Substitutions in a minibinder against a Natrialbaceae polyketide cyclase

The target is a polyketide cyclase from Natrialbaceae: MSDDRPVAVTLENRLMSNGYYVTDYEETDGGIDLTYEAVSESETVTSHEVGVVVRTVLTIDDEREDWNPGRLEVTSTTTDGSVRGRWHVEASWFRELAGGLSSLEFSERVLETVRTPLEE

The starting minibinder is: SREAELEKDFKKYLESARKKGLLKGVNFEGVKSYREQFRAALKYFAKSEEGAKEFIEALKEARQQ

Predicted starting complex, target first:
Amino acid sequence: MSDDRPVAVTLENRLMSNGYYVTDYEETDGGIDLTYEAVSESETVTSHEVGVVVRTVLTIDDEREDWNPGRLEVTSTTTDGSVRGRWHVEASWFRELAGGLSSLEFSERVLETVRTPLEE
Amino acid sequence: SREAELEKDFKKYLESARKKGLLKGVNFEGVKSYREQFRAALKYFAKSEEGAKEFIEALKEARQQ
Repeated sequence: MSDDRPVAVTLENRLMSNGYYVTDYEETDGGIDLTYEAVSESETVTSHEVGVVVRTVLTIDDEREDWNPGRLEVTSTTTDGSVRGRWHVEASWFRELAGGLSSLEFSERVLETVRTPLEE
Repeated sequence: SREAELEKDFKKYLESARKKGLLKGVNFEGVKSYREQFRAALKYFAKSEEGAKEFIEALKEARQQ
């Protein structure tokens, strides 16, 4: 039985159960533009939370034959709205992962996109 | 609607935290929706690592139902 709920609702629900409160979600050109607040002691985006968001998207993809992720653009903020960082995943990287790109190489690409206010 | 679906989720999460006594210190004055209540709780628990862990654990338990 496929999930009847929109992807946006499923994604927001799963992220909030990990302490990531979605404040903005938009679909553009087959991709997702996501902003969330983290309940986290770190003032900058961590590799752990990048992994949580990516795995959530991949799990939704695996559960739904009628949906594939496009480009994912992500902004992480503190609960008071300060930017913790921005990162993205190209749509082609999701396809390459499905085609045999190693998890290590995929993760390295994604983590290389991370930009934080403190990373100068 | 997306928001109507999410309000049910916020309610479920808040009820789990309430059963554990976690919401006693959270100020809900003037807050009407379950989304706004959830956000007030989130801000309260963002202040400490221990509080955040307890809150997230309650959320994970609720999601599994």

All structures here come from models, and every effect on binding is predicted from them rather than measured.

The first mutant changes the binder from F to W at position 38 and R to D at position 39. In helix 2, F38 rests against target M16 and Y21, while R39 touches Y21 and forms a salt bridge with target E37. The pair is computed to be strongly unfavorable, and no reliable pose emerges. Aspartate may repel E37, though the bulkier tryptophan could also contribute.

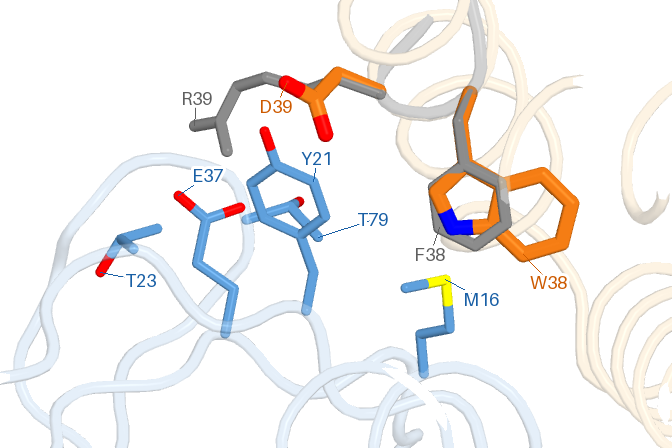
Substitutions at 38 and 39 overlaid on the parent pose near target M16, Y21 and E37, with old side chains gray, new ones orange and target residues blue. In every panel, a dashed line is a polar contact in that particular model; the text counts only contacts that most of the models share.

Next comes R to N at position 63, in helix 3, where arginine contacts target S17 and the like-charged R14. The result is neutral in silico. Asparagine keeps a hydrogen bond to S17, so relief from repulsion may offset the lost packing.

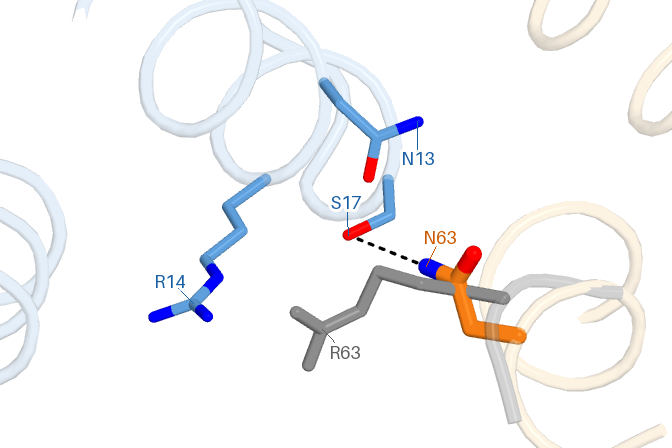
R to N at position 63, beside target R14 and S17.

E to G at position 5 is paired with R to V at position 35. Binder E5 touches target V9, while R35 makes a salt bridge to target E12 and a hydrogen bond to Y21. This mutant badly underperforms in silico and cannot be placed with confidence. Glycine may destabilize helix 1, and valine cannot supply arginine's polar contacts.

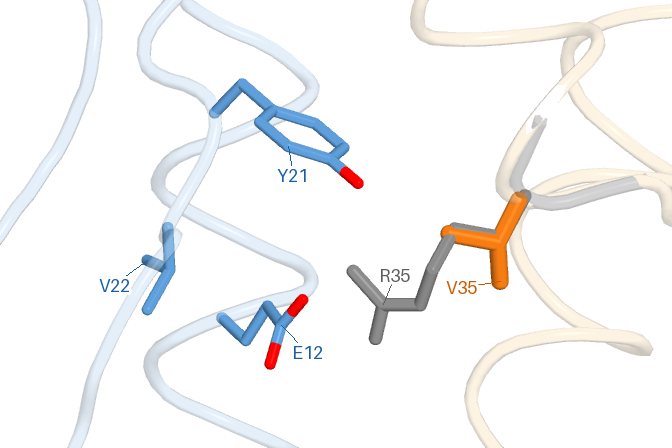
R to V at position 35, overlaid on the parent pose near target E12 and Y21.

E to K at position 49 and R to Y at position 63 each replace a residue near a like charge, target E41 and R14 respectively. The computed outcome is essentially unchanged. K49 hydrogen-bonds to the target's S40 backbone and Y63 to its R14, but binder I56 loses some packing, perhaps cancelling the gains.

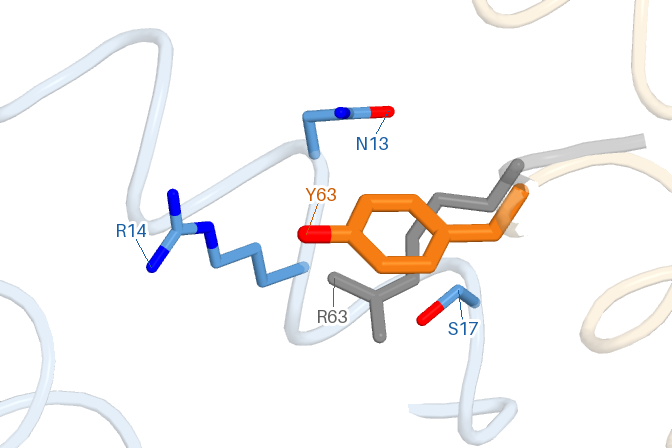
R to Y at position 63, with target N13, R14 and S17.

Another mutant combines R to E at position 2 with I to E at position 56. Binder R2 pairs with target E27 and touches A8 and V9; I56 lies against target N18, G19 and V39. The combination is computed to be unfavorable, leaving the pose uncertain. Repulsion from E27 and a charge in a packed site are both plausible causes.

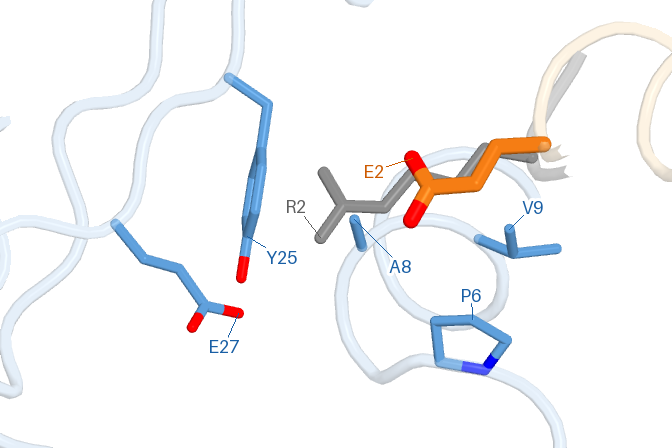
R to E at position 2, near target A8, V9 and E27.

Still on the starting sequence, E to L at position 5 joins E to K at position 49. The glutamates sit by target V9 and E41, respectively. The mutant outperforms in silico and becomes the parent sequence. L5 packs against V9 and hydrogen-bonds through its backbone to target R5, while K49 touches E41. Leucine probably suits the nonpolar valine, and lysine removes a repulsion, but neither is tested alone.

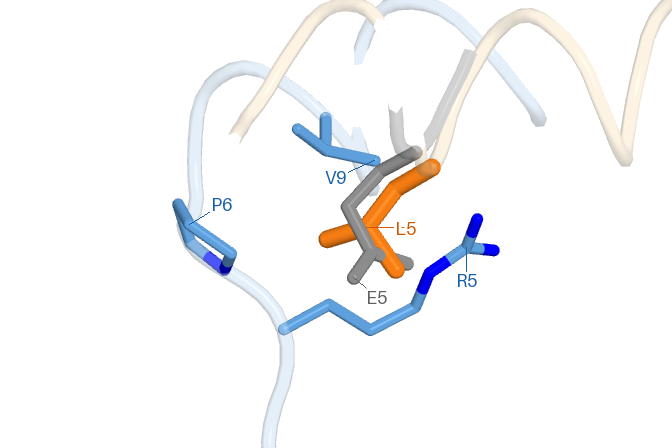
E to L at position 5, with target R5, P6 and V9.

Y to N at position 34 alters a helix 2 residue with no persistent target contact. It makes little difference in silico and is not kept. Asparagine also stays clear of the target, which likely explains the tolerance.

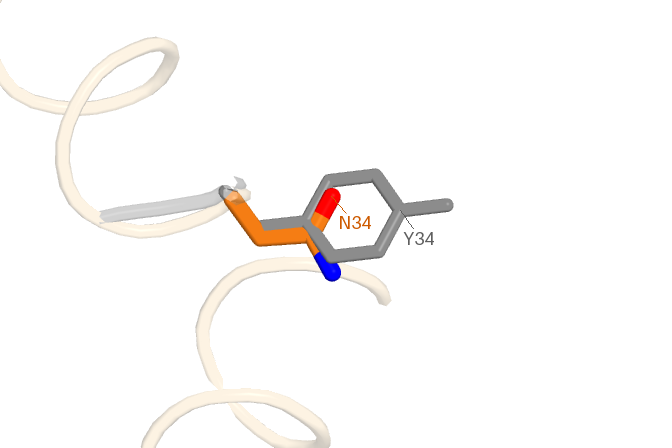
Y to N at position 34, with no target residue close enough to draw.

R to I at position 39 comes with R to N at position 63. The first arginine engages target Y21 and E37, the second R14 and S17. Together the substitutions are computed to be highly unfavorable, with no dependable pose. Since N63 is neutral in the starting sequence, suspicion falls on losing the E37 salt bridge.

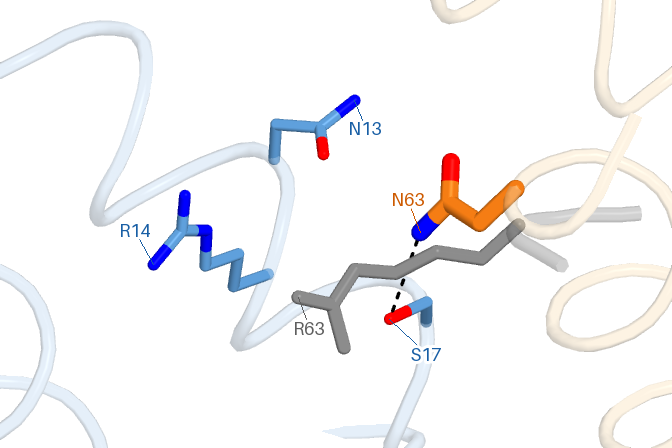
R to N at position 63, near target N13, R14 and S17.

At the binder's C-terminal end, R to Q at position 63 accompanies Q to A at position 64. Of the old residues only R63 steadily meets the target, at R14 and S17. The mutant underperforms in silico. Q63 touches just S17, and binder L5 loses its backbone hydrogen bond. With asparagine tolerated at 63 earlier, the contacts do not fully explain this.

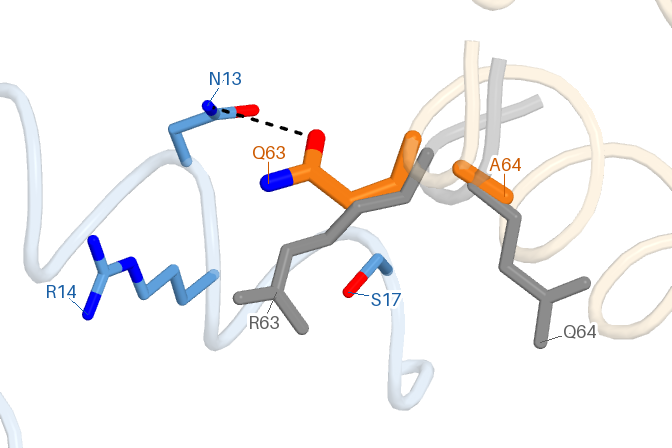
Substitutions at 63 and 64, beside target R14 and S17.

R to Y at position 39 and I to L at position 56 replace the partners of target Y21 and E37, and of N18 and G19. This pair underperforms severely in silico, and its placement is unresolved. The missing E37 salt bridge is again a likely cause, although leucine's different shape may matter.

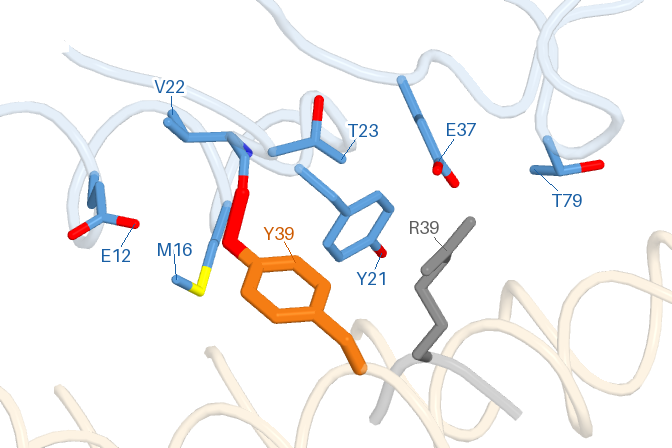
R to Y at position 39, near target Y21 and E37.

Y to V at position 13 replaces a helix 1 tyrosine that packs against target N13, M16 and S17 and hydrogen-bonds to N13's side chain and backbone. The substitution is computed to be unfavorable. Valine retains only the M16 contact, apparently lacking both the reach and the hydroxyl this site rewards.

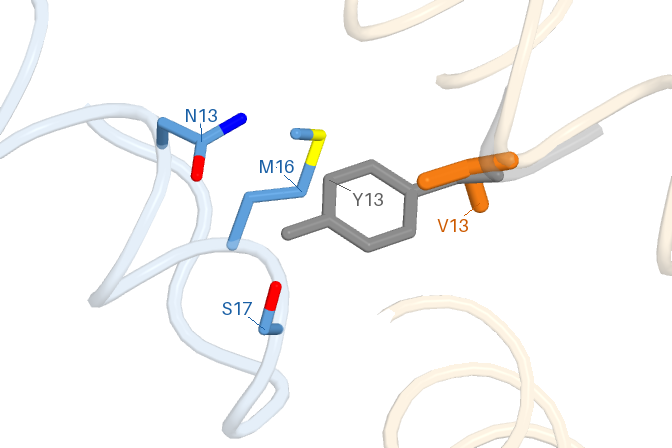
Y to V at position 13, with target N13, M16 and S17.

F to I at position 38 is tried with E to K at position 57. Binder F38 touches target M16 and Y21, whereas E57 has no lasting contact. The pair is computed to be favorable and enters the parent sequence. I38 touches only M16, K57 stays off the target, and binder K60 gains a hydrogen bond to target N18. The smaller side chain may let the helices settle differently, though the charge reversal could also help.

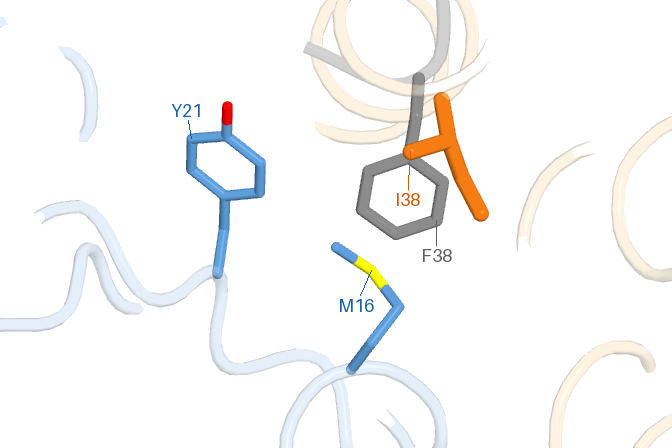
F to I at position 38, beside target M16 and Y21.

R to V at position 35 is now combined with I to S at position 56. Binder R35 engages target E12 and Y21, and I56 covers target N18 and G19. The mutant underperforms by a wide margin in silico. V35 only packs against Y21, and S56 merely grazes the surface. Binder R2 picks up E12, but apparently cannot make up for the losses.

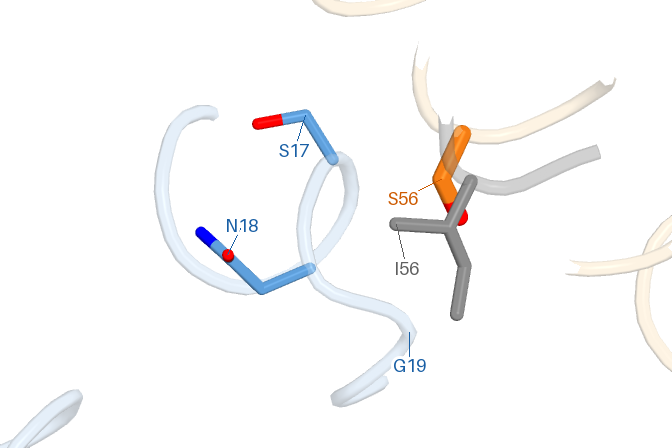
I to S at position 56, with target S17, N18 and G19.

K to Y at position 43 and K to E at position 60 replace lysines that contact target T79, and S17 and N18, respectively. The result is computed to be very unfavorable. Y43 still meets T79, but E60 trades the N18 hydrogen bond for one to S17, and binder Y13 and L42 both lose target M16. The cost may thus spread beyond the substituted sites.

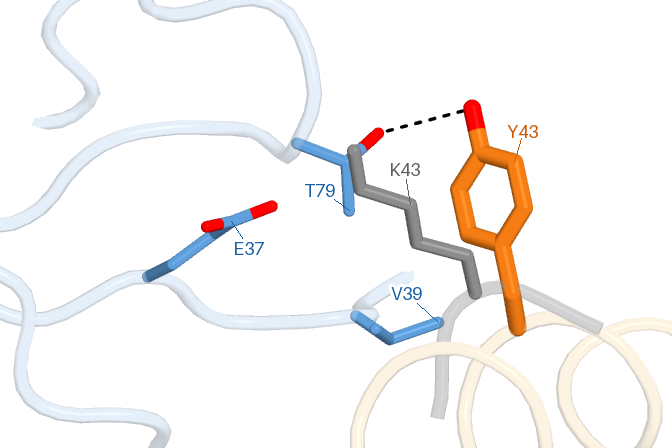
K to Y at position 43, near target E37, V39 and T79.

F to L at position 10 comes with L to Y at position 42. Both old residues touch target M16, and L42 also reaches V39. The mutant greatly underperforms in silico. L10 keeps M16, and Y42 hydrogen-bonds to the target backbone at M16 and G19, yet binder Y13 loses contacts. Tyrosine may crowd the site, or leucine may fill position 10 poorly.

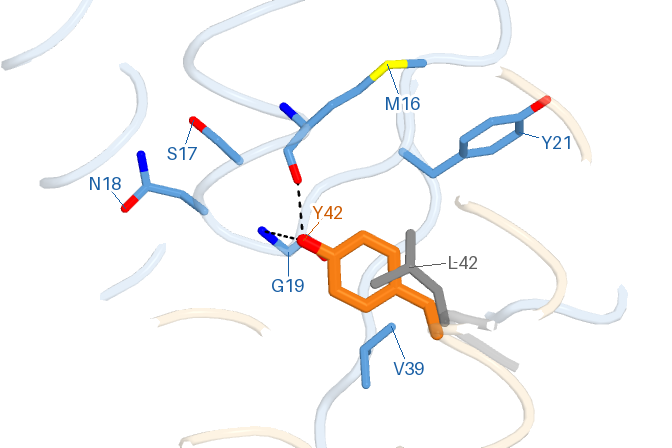
L to Y at position 42, with target M16, G19 and V39.

The same partners of target M16 are changed again, with F to I at position 10 and L to N at position 42. This is computed to be sharply unfavorable and yields no trustworthy pose. Reduced hydrophobic cover around M16 is a reasonable explanation.

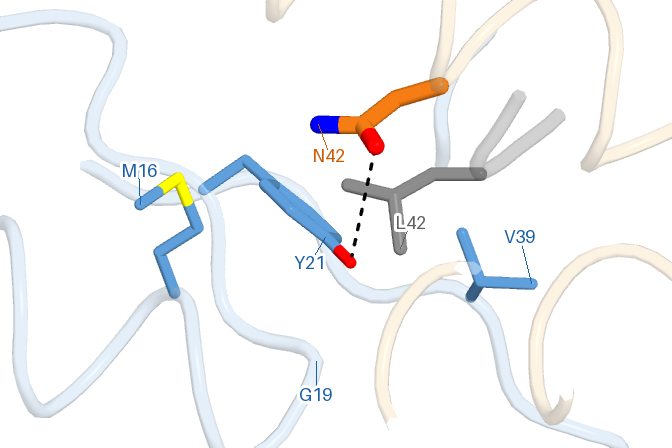
L to N at position 42, near target M16, Y21 and V39.

A to K at position 52 lengthens a helix 3 side chain that just brushes target V39. The mutant far outperforms the parent sequence in silico and replaces it. K52 hydrogen-bonds to the V39 backbone, while binder L42 shifts from target M16 and V39 to G19. Lysine's reach probably lets it anchor this target loop.

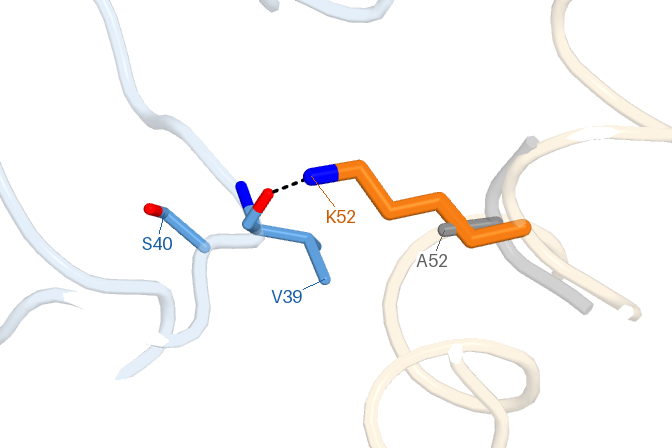
A to K at position 52, beside target V39 and S40.

Y to T at position 13 is paired with I to F at position 38. Binder Y13 engages target N13, M16 and S17, and I38 touches M16. The combination is computed to be strongly unfavorable. F38 regains target Y21, but T13 scarcely reaches M16. Losing the N13 hydrogen bonds probably hurts, as with valine, and the reversion may add to the cost.

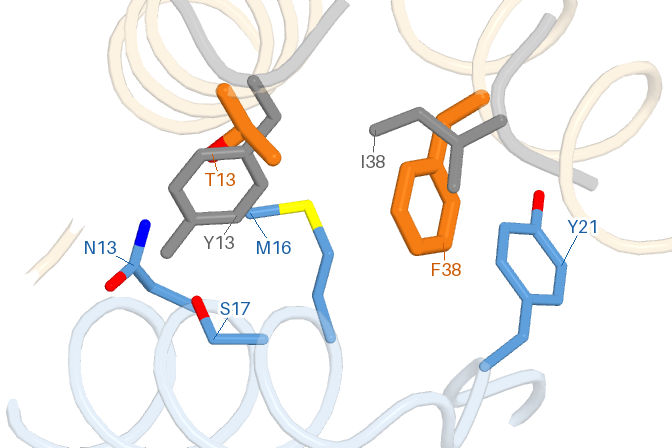
Substitutions at 13 and 38, with target N13, M16, S17 and Y21.

The best design, which far outperforms the start in silico and has a confidently modelled interface, carries L5, I38, K49, K52 and K57: SREALLEKDFKKYLESARKKGLLKGVNFEGVKSYREQIRAALKYFAKSKEGKKEFIKALKEARQQ

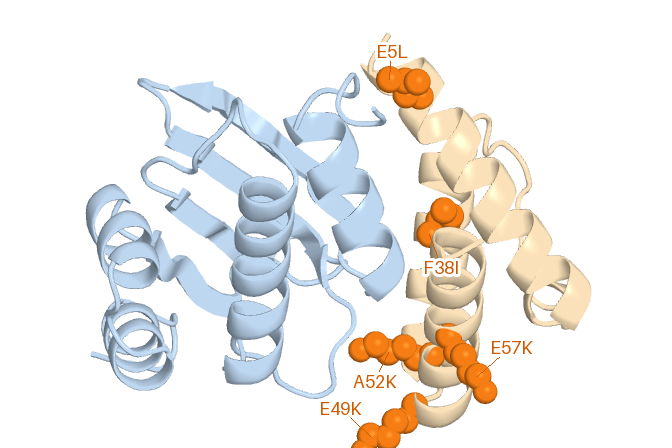
The final complex, with the target pale blue, the binder pale orange and substituted side chains as orange spheres.

Against this target, the predictions favor hydrophobic packing bordered by long polar side chains. Binder L5 and L6 cover target V9, F10 and I38 meet target M16, and L42 and I56 rest on target G19 and N18. Around them, the favored binder has tyrosine at 13 to hydrogen-bond with target N13, arginines at 35 and 39 for target E12 and E37, and lysines at 52 and 60 for the target's V39 backbone and N18. Single substitutions support Y13 and K52 directly; the evidence for the others comes from pairs or contacts alone.

Binder position 34 tolerates asparagine, and position 63 accepts some changes. The predictions argue against shortening Y13, removing the arginine at 35 or 39, placing acidic residues opposite target E27 or E37, and putting polar side chains at binder positions 42 or 56.